# Designing a Minibinder Against a Hemerythrin-Like Domain

The target is a hemerythrin-like domain-containing protein from Lentisphaerota, and the binder is a 76-residue minibinder whose two helices are meant to lie against the target's own helices.

Target sequence: MNSRNHTWIRSGVELVDEQHKEYFRRLDILLGMMEKSELNDYELRRSFDFFRSYAVVHFDTEELLMKISSYPETEGHMRTHEFFSETIERMAEELSVSRDISLVAEELKVFLTGWLEDHIETFDLKLTKFLKERVLANELKDS

Starting binder sequence: SRSILEVLDLLEEIIDEVYKRAERRLRKAKRERETEGDDSDDFMIEFLEWWLRVLVRSGREIKRAKRRARRRRRRQ

Computed backbone of the complex, before any changes:
Amino acid sequence: MNSRNHTWIRSGVELVDEQHKEYFRRLDILLGMMEKSELNDYELRRSFDFFRSYAVVHFDTEELLMKISSYPETEGHMRTHEFFSETIERMAEELSVSRDISLVAEELKVFLTGWLEDHIETFDLKLTKFLKERVLANELKDS
Amino acid sequence: SRSILEVLDLLEEIIDEVYKRAERRLRKAKRERETEGDDSDDFMIEFLEWWLRVLVRSGREIKRAKRRARRRRRRQ
Repeated sequence: MNSRNHTWIRSGVELVDEQHKEYFRRLDILLGMMEKSELNDYELRRSFDFFRSYAVVHFDTEELLMKISSYPETEGHMRTHEFFSETIERMAEELSVSRDISLVAEELKVFLTGWLEDHIETFDLKLTKFLKERVLANELKDS
Repeated sequence: SRSILEVLDLLEEIIDEVYKRAERRLRKAKRERETEGDDSDDFMIEFLEWWLRVLVRSGREIKRAKRRARRRRRRQ
């Protein structure tokens, strides 16, 4: 556990942190609409559009970080990004033919809360840790 | 201290490249909205415009951090 050392990396990858904050903010809005029974077909479709758009930008950001740092697990990390995109598109197609948006909304909720939390704590944390270790190693060599 | 300036330079390079990609995607989304005449790209455009604002702010903060780091090195 290296929270002090993570200050550099967290500042250094502030872009990813801002994206995660926005992701969770929009997820909270979706969950709030579901809890209040305010989610309709239109708002659910707009939620899919948001998370689809988010994924494109987020994956671009992480791809550049992995490329610049020569991250050794880039291919596996990018496959999780592909899985997310495919899953979101599958659920959006289900919405277009479903008569019960509550089932699709619940599926989306479960996926967004589970996958992205797992992705952050597994794949993104590994990337962040790798970036920190590479920066620290360079500091030692420069001394 | 040289390492901190190197990290800040790398971050600035990343911000510049992400900005260029986002700007290209924004232009593409706006062209497609005009061509297709529907609002399917509205959230992409909204998100990319927000993201570009974040990138500008982040770039300014990196420049400020670099100036602070240079002043501290010179005072030593």

The chemical problem is a patchwork. The target site has greasy residues, such as Leu15, Phe50, Val57, Leu64 and Leu136. Woven among them are acids (Glu14, Glu18, Glu22, Asp60, Glu63) and a cluster of bases (Arg25, Arg26, Arg45, Arg46). A binder has to cover the grease while placing the right charge beside each charged neighbour. The starting design has no predicted placement on the target that can be trusted.

Structures and outcomes here are all computed, not measured: a structure prediction model's scoring of the interface decides whether a change helps or hurts. Substitutions come in pairs, and a pair is kept only if it is predicted to improve on the current lead.

## The start of helix 2

Problem: Is the Phe43His/Trp50Ser variant worth pursuing for binding? Both positions are on the binder's helix 2.

Solution: No, it is predicted to bind worse, so the starting design remains the current lead. Neither the old side chains nor the new ones have a dependable position against the target, so the contacts can't explain the drop. Both substitutions do remove large aromatic side chains, which leaves less greasy surface to bury.

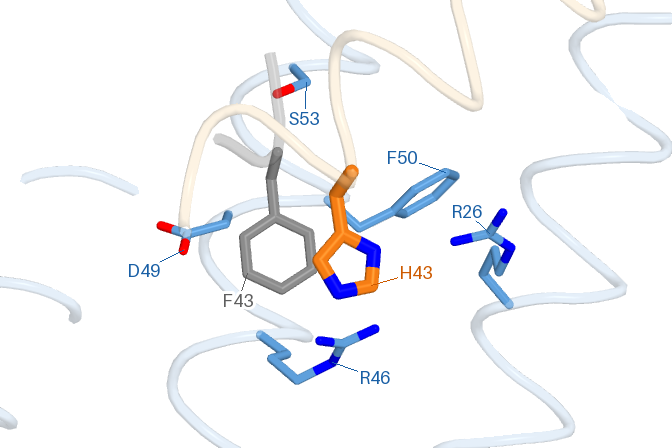
Phe43His, with the old side chain in gray, the new one in orange and the target's Arg26, Arg46, Asp49, Phe50 and Ser53 in blue. The close-ups each come from a single predicted structure, whose polar contacts are dashed; only those that persist from model to model count as bonds in the text.

Problem: Describe the change in predicted affinity resulting from Phe43Gly/Glu61Lys. Position 43 is near the start of helix 2 and position 61 is further along it.

Solution: Predicted affinity rises, and this variant becomes the current lead. The binder now has a readable pose. Gly43 makes only light contact with the target's Arg46, Asp49 and Phe50, while Lys61 forms a salt bridge with the target's Glu14. Swapping an acid for a base beside Glu14 is a plausible source of the gain, though the two changes can't be separated.

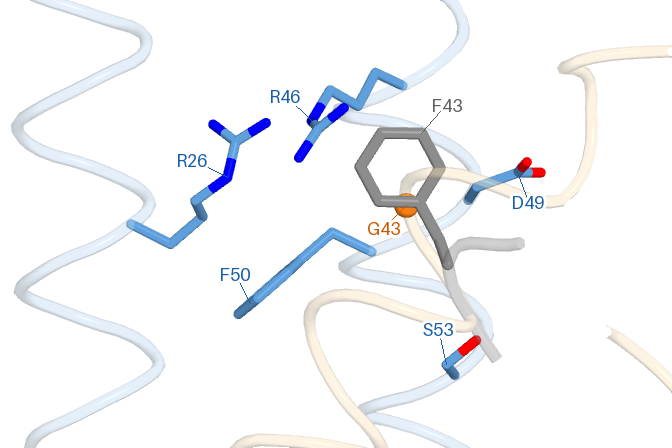
Phe43Gly beside the target's Arg26, Arg46, Asp49, Phe50 and Ser53.

## Helix 1 and the loop before it

Problem: What consequence does Arg2Pro/Leu10Ala have for the binding of the binder to the target? Arg2 is in the opening loop and Leu10 is on helix 1.

Solution: None that the model sees; predicted binding is unchanged, and the current lead stays. Neither original side chain holds a steady contact with the target. Pro2 doesn't either, and Ala10 only grazes the target's Ile68. With so little lost or gained, a flat result is unsurprising.

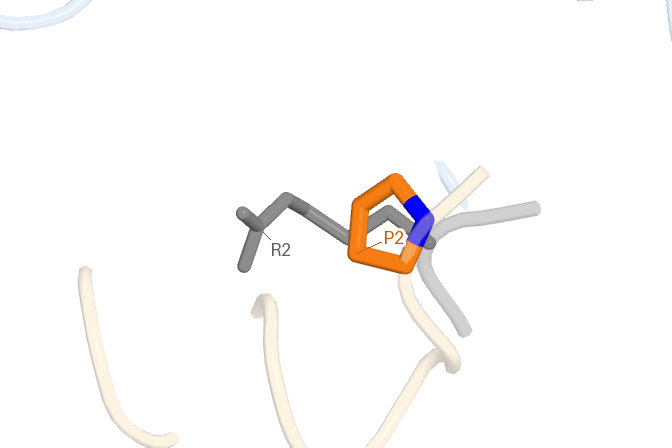
Arg2Pro, with the old binder laid onto the new pose and no target residue close enough to be drawn.

Problem: Tighter or looser binding after Ser1Val/Arg25Glu? The first is in the loop, the second on helix 1.

Solution: Looser, by prediction, and the variant is dropped. In the current lead, the binder's Arg25 lies against the target's Val56 and forms a salt bridge with its Asp60. Glu25 keeps neither contact, probably because an acid has no attraction to Asp60. Ser1 also gives up its slight contact with Asn138 and Lys141, and the binder's Glu46 loses its packing on Phe50.

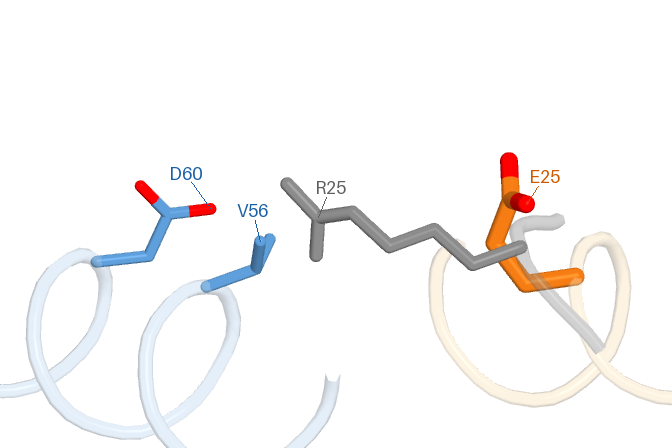
Arg25Glu beside the target's Val56 and Asp60.

Problem: Is the Leu11Phe/Met44Ala variant worth pursuing for binding? Leu11 is on helix 1 and Met44 on helix 2.

Solution: Yes, it is predicted to bind far better, and it becomes the current lead. Leu11 had no steady partner, whereas Phe11 rests against the target's Leu136. Met44 had packed on Ser53; Ala44 only skims Asp49, Phe50 and Ser53. Nearby, the binder's Phe47 gains packing on Glu22. The larger aromatic at position 11 probably buries more greasy surface, but the smaller residue at 44 may matter just as much.

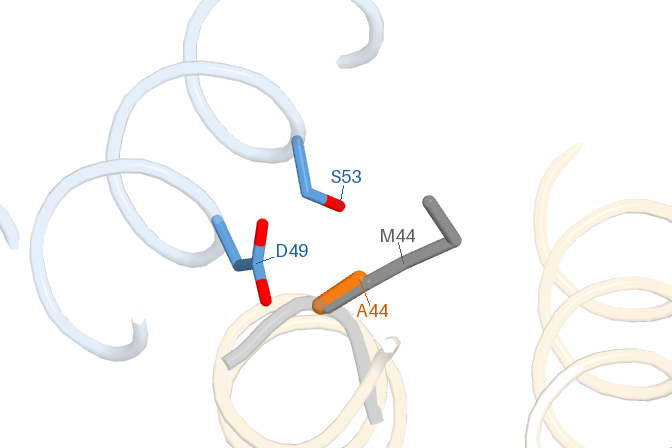
Met44Ala beside the target's Asp49 and Ser53.

Problem: Describe the change in predicted affinity resulting from Ile14Lys/Arg25Lys, two substitutions on helix 1.

Solution: Predicted affinity falls, so the current lead is retained. The whole pose shifts. Ile14 had packed on the target's Ile68, but Lys14 ends up against Trp8. Lys25 keeps a trace of contact with Val56 and loses the salt bridge to Asp60 despite keeping its positive charge. Phe11 also leaves Leu136. A charged lysine is likely a poor replacement for isoleucine on a greasy patch.

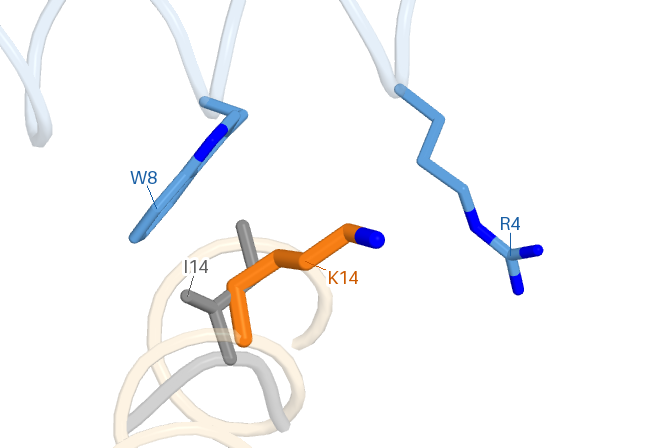
Ile14Lys beside the target's Arg4 and Trp8, with the old binder laid onto the new pose.

Problem: What consequence does Glu6Arg/Arg73Ile have for the binding of the binder to the target? Glu6 is early in helix 1 and Arg73 is near the far end of helix 2.

Solution: None to speak of; predicted binding holds level and the lead doesn't change. Arg6 picks up a faint contact with the target's Asp142, while position 73 has no steady contact before or after. Phe11 loses its packing on Leu136, yet the prediction doesn't suffer, and the contacts don't say why.

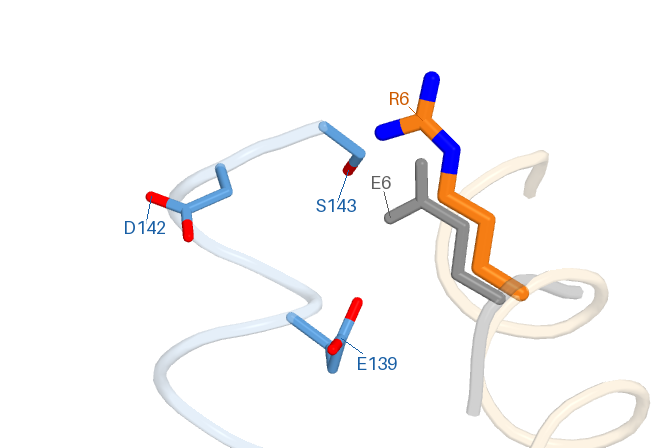
Glu6Arg beside the target's Glu139, Asp142 and Ser143.

Problem: Tighter or looser binding after Ser1Asp/Trp51Ala? Ser1 is in the loop and Trp51 is midway along helix 2.

Solution: Neither, really, as far as the model can tell, and the current lead stands. Trp51 had covered the target's Leu15, Gln19 and Val57, of which Ala51 only brushes Val57. Asp1 loses the contact Ser1 had with Asn138. In exchange, the binder's Trp50 reaches Gln19, Leu55 reaches Leu15 and Phe11 turns to Leu65. These new contacts may make up for the missing tryptophan.

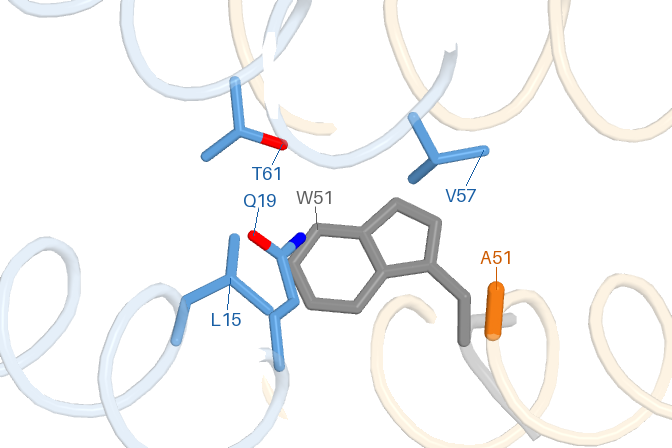
Trp51Ala beside the target's Leu15, Gln19, Val57 and Thr61.

## The arginine cluster around Phe50

Problem: Is the Glu17Met/Gly43Met variant worth pursuing for binding? Glu17 is on helix 1 and Gly43 on helix 2.

Solution: No, it is predicted to bind worse and isn't carried forward. On paper it gains contacts: Met17 packs on the target's Ile68 as well as Leu64, and Met43 packs on Arg26, Arg46, Asp49 and Phe50. But the binder's Asp42 loses its hydrogen bond and packing with Tyr42, and Phe11 leaves Leu136. A bulkier side chain at 43 may disturb its neighbours.

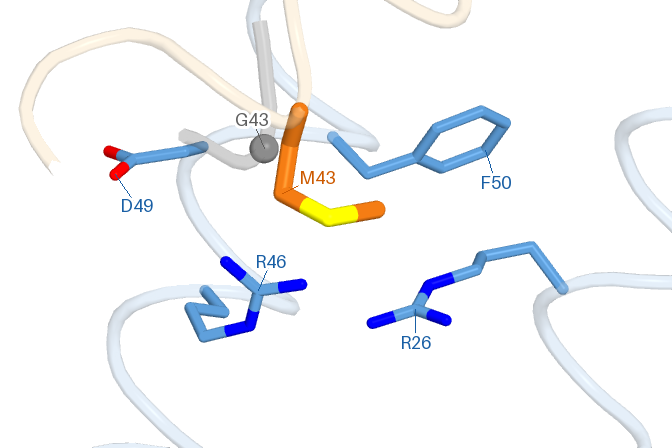
Gly43Met beside the target's Arg26, Arg46, Asp49 and Phe50.

Problem: Describe the change in predicted affinity resulting from Gly43Ser/Ala44Glu, neighbouring positions on helix 2.

Solution: Predicted affinity falls, and the current lead is kept. Ser43 forms hydrogen bonds with the target's Arg26 and with the backbone of Arg46, and Glu44 packs on Ser53. Against that, Asp42 again loses Tyr42, and Phe11 again loses Leu136. An added acid at 44 could also sit uneasily near the target's Asp49, which Ala44 had touched.

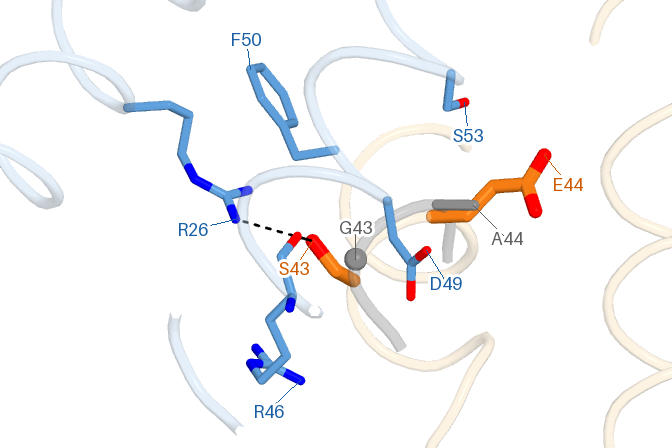
Gly43Ser/Ala44Glu beside the target's Arg26, Arg46, Asp49, Phe50 and Ser53.

Problem: What consequence does Ser3Tyr/Glu46Trp have for the binding of the binder to the target? Ser3 is in the loop and Glu46 is on helix 2.

Solution: Binding becomes weaker in the model, so the lead stays put. The binder's Glu46 had formed salt bridges with the target's Arg26 and Arg46 while packing on Phe50. Trp46 keeps Phe50 and adds Glu22 and Arg25, but it can't replace the negative charge, which is the likely cost. Tyr3 gains packing and a hydrogen bond with Asn138, not enough to rescue the prediction.

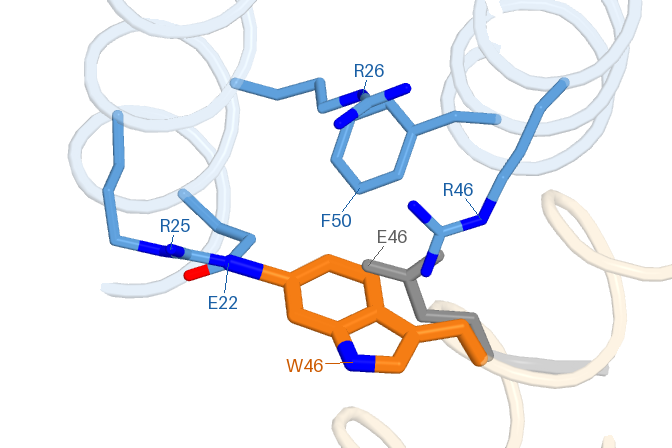
Glu46Trp beside the target's Glu22, Arg25, Arg26, Arg46 and Phe50.

Problem: Tighter or looser binding after Ile15Leu/Glu46Ser? Ile15 is on helix 1.

Solution: Much looser, according to the prediction, and the variant is set aside. Ser46 has no charge to offer and merely touches the target's Arg46. Leu15 makes less of the target's Leu15 than Ile15 did. The pose also moves, breaking the salt bridge between the binder's Arg25 and Asp60, along with Glu17's packing on Leu64. Losing the acid at 46 probably contributes, but the shift blurs the cause.

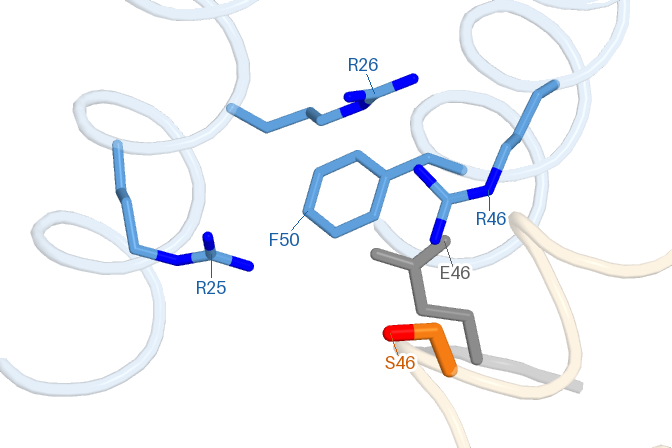
Glu46Ser beside the target's Arg25, Arg26, Arg46 and Phe50.

## The aromatic face of helix 2

Problem: Is the Arg25Met/Phe47Trp variant worth pursuing for binding? Arg25 is on helix 1 and Phe47 on helix 2.

Solution: No, it is predicted to bind far worse, and the current lead remains. Met25 finds greasy company in the target's Val56 and Val57 and also packs on Ser53, but the salt bridge to Asp60 is gone. Trp47 keeps most of Phe47's packing and adds a hydrogen bond to Ser53. Elsewhere, the salt bridge between the binder's Arg57 and Glu18 breaks. Lost charge pairing is the likeliest reason.

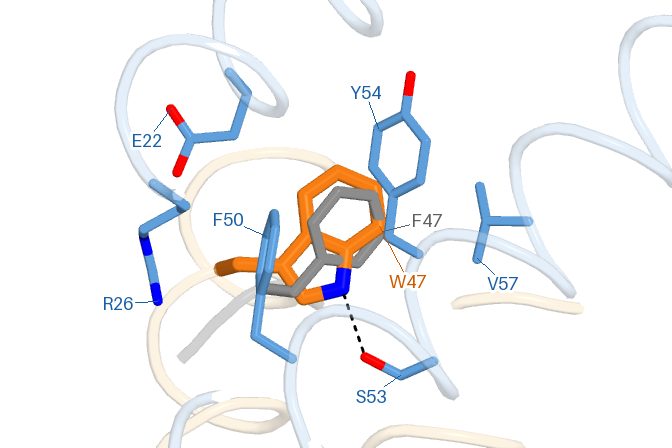
Phe47Trp beside the target's Glu22, Arg26, Phe50, Ser53, Tyr54 and Val57.

Problem: Describe the change in predicted affinity resulting from Arg2Glu/Glu46Leu, one in the loop and one on helix 2.

Solution: Predicted affinity falls, and nothing is carried forward. Leu46 only skims the target's Arg26, Arg46 and Phe50, where Glu46 had held both arginines by salt bridges. A greasy side chain can't answer their charge, which probably hurts. Glu2 makes only weak contacts, as Arg2 did. Phe47 also loses its packing on Glu22.

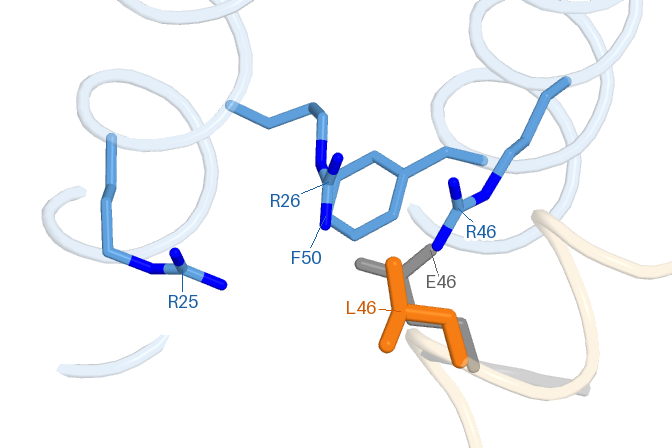
Glu46Leu beside the target's Arg25, Arg26, Arg46 and Phe50.

Problem: What consequence does Val18Thr/Trp51Asn have for the binding of the binder to the target? Val18 is on helix 1 and Trp51 on helix 2.

Solution: Binding becomes weaker, the model predicts, and the lead is unchanged. Asn51 forms a hydrogen bond with the target's Gln19 but gives up the packing on Leu15 and Val57. Thr18 touches much the same surface as Val18, with Val57 added. Both newcomers are more polar than what they replace, which may suit this greasy stretch poorly.

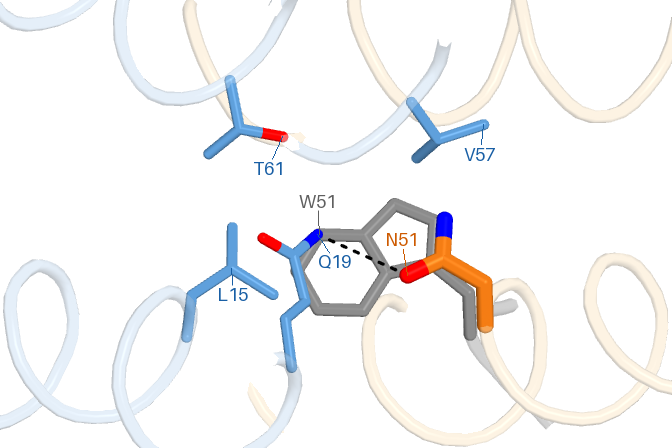
Trp51Asn beside the target's Leu15, Gln19, Val57 and Thr61.

Problem: Tighter or looser binding after Arg21Met/Trp51Tyr? Arg21 is on helix 1.

Solution: Far looser, by the model's reckoning, and the variant goes no further. Tyr51 still packs on the target's Gln19 and Val57 and gains a hydrogen bond to Thr61, though it loses Leu15. Met21 still packs on Asp60, but without a positive charge it can't keep the salt bridge there. That loss is a reasonable suspect, though the tyrosine may share the blame.

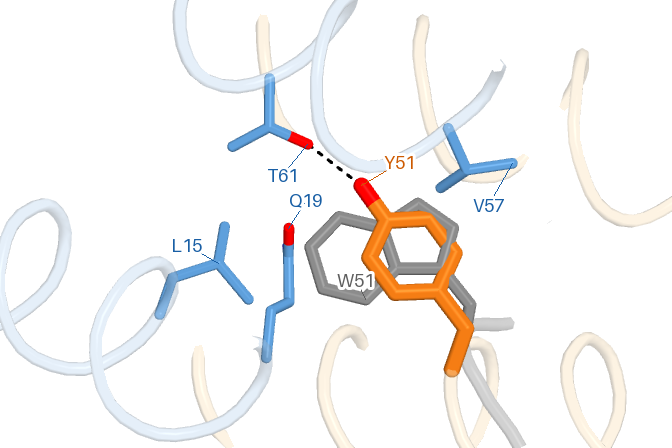
Trp51Tyr beside the target's Leu15, Gln19, Val57 and Thr61.

## Helix 1 against Asp60 and Leu64, and the helix 2 rim

Problem: Is the Ile15Val/Asp39Leu variant worth pursuing for binding? Ile15 is on helix 1 and Asp39 at the start of helix 2.

Solution: Not for binding; the prediction is unchanged, and so is the current lead. Leu39 packs on the target's Tyr42 just as Asp39 did. Val15, slightly smaller, has a lighter touch on the target's Leu15. With the main contact preserved, little difference is expected.

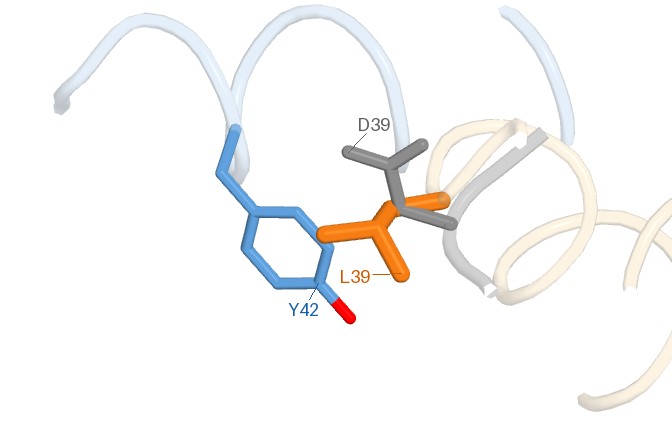
Asp39Leu beside the target's Tyr42.

Problem: Describe the change in predicted affinity resulting from Val18Leu/Asp41Leu. Val18 is on helix 1 and Asp41 near the start of helix 2.

Solution: Predicted affinity rises, and this variant becomes the current lead. Val18 had only grazed the target's Thr61 and Leu64; Leu18 packs firmly on both and on Asp60. Position 41 barely meets Asp49 before or after, though Leu41 removes an acid from beside an acid. The larger greasy side chain at 18 is a likely contributor, but the pair was tested together.

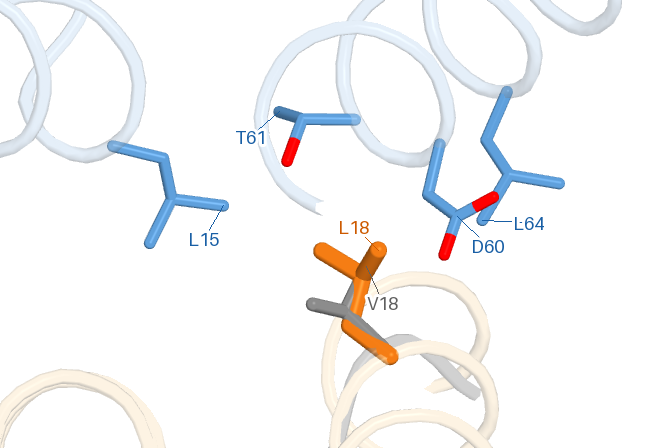
Val18Leu beside the target's Leu15, Asp60, Thr61 and Leu64.

Problem: What consequence does Leu18Tyr/Glu46Arg have for the binding of the binder to the target?

Solution: Binding becomes much weaker in the prediction, so the lead survives. Tyr18 swaps Asp60, Thr61 and Leu64 for the target's Leu15. Arg46 faces the target's own Arg46, like against like, where Glu46 had formed salt bridges with Arg25 and Arg46. Reversing that charge is the probable main fault. The binder's Arg21 also loses its salt bridge with Glu63.

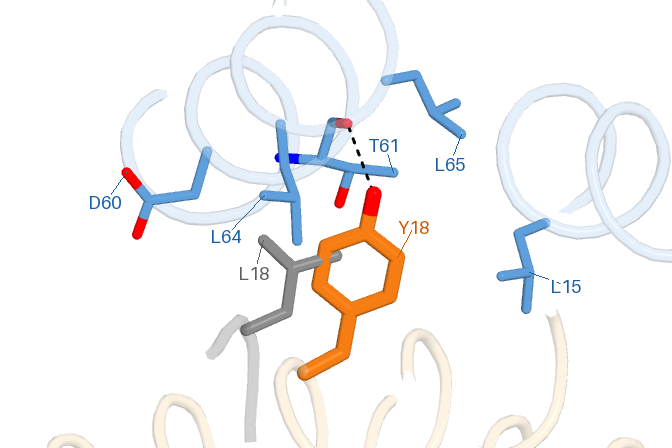
Leu18Tyr beside the target's Leu15, Asp60, Thr61, Leu64 and Leu65.

The overall best is therefore the Val18Leu/Asp41Leu variant, which also carries Phe43Gly, Glu61Lys, Leu11Phe and Met44Ala. It is predicted to bind far better than the starting design, with a confident modelled interface.

Final binder sequence: SRSILEVLDLFEEIIDELYKRAERRLRKAKRERETEGDDSLDGAIEFLEWWLRVLVRSGRKIKRAKRRARRRRRRQ

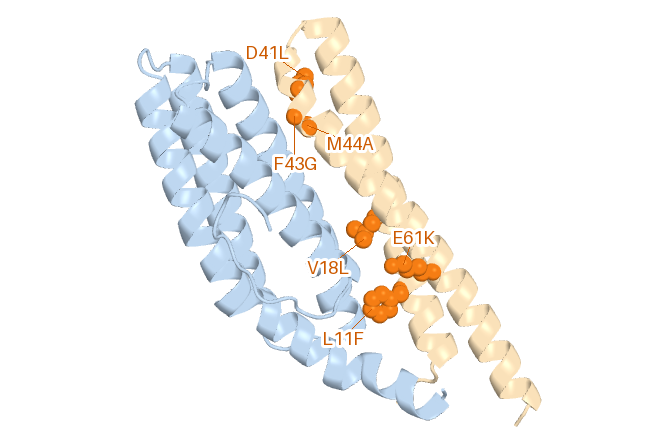
The whole final complex, with the target in pale blue, the binder in pale orange and the side chains that differ from the start as orange spheres.

## What this target wants from a binder

The predictions favor a binder that matches charge at the edges and fills the grease between.

Helix 1 needs a greasy strip and a basic one. Phe11 and Leu18 arrived with predicted gains, and together with Ile14 they cover the target's Leu64, Leu65, Ile68 and Leu136. At 18, leucine fares better than valine, while threonine and tyrosine appear only in weaker variants. Arginines at 21 and 25 answer Asp60. Every replacement tried at 25, whether acid, lysine or methionine, comes with a predicted loss.

Helix 2 needs an acid at 46, facing the target's arginines. Tryptophan, serine, leucine and arginine there all coincide with weaker predictions, the most consistent pattern of the run. Position 43 seems best left as glycine, since histidine, methionine and serine do no better. Phe47 fills the pocket around Phe50 and Tyr54, and Lys61 pairs with Glu14.

Trp51 is less clear-cut: alanine is tolerated, while the variants with asparagine and tyrosine lose. The opening loop and position 39 look forgiving.

What to avoid is a base near the arginine cluster, an acid near Asp60, and the assumption that more contacts mean better binding. Because every substitution came with a partner, these lessons are leanings, and only an experiment can show whether the design binds.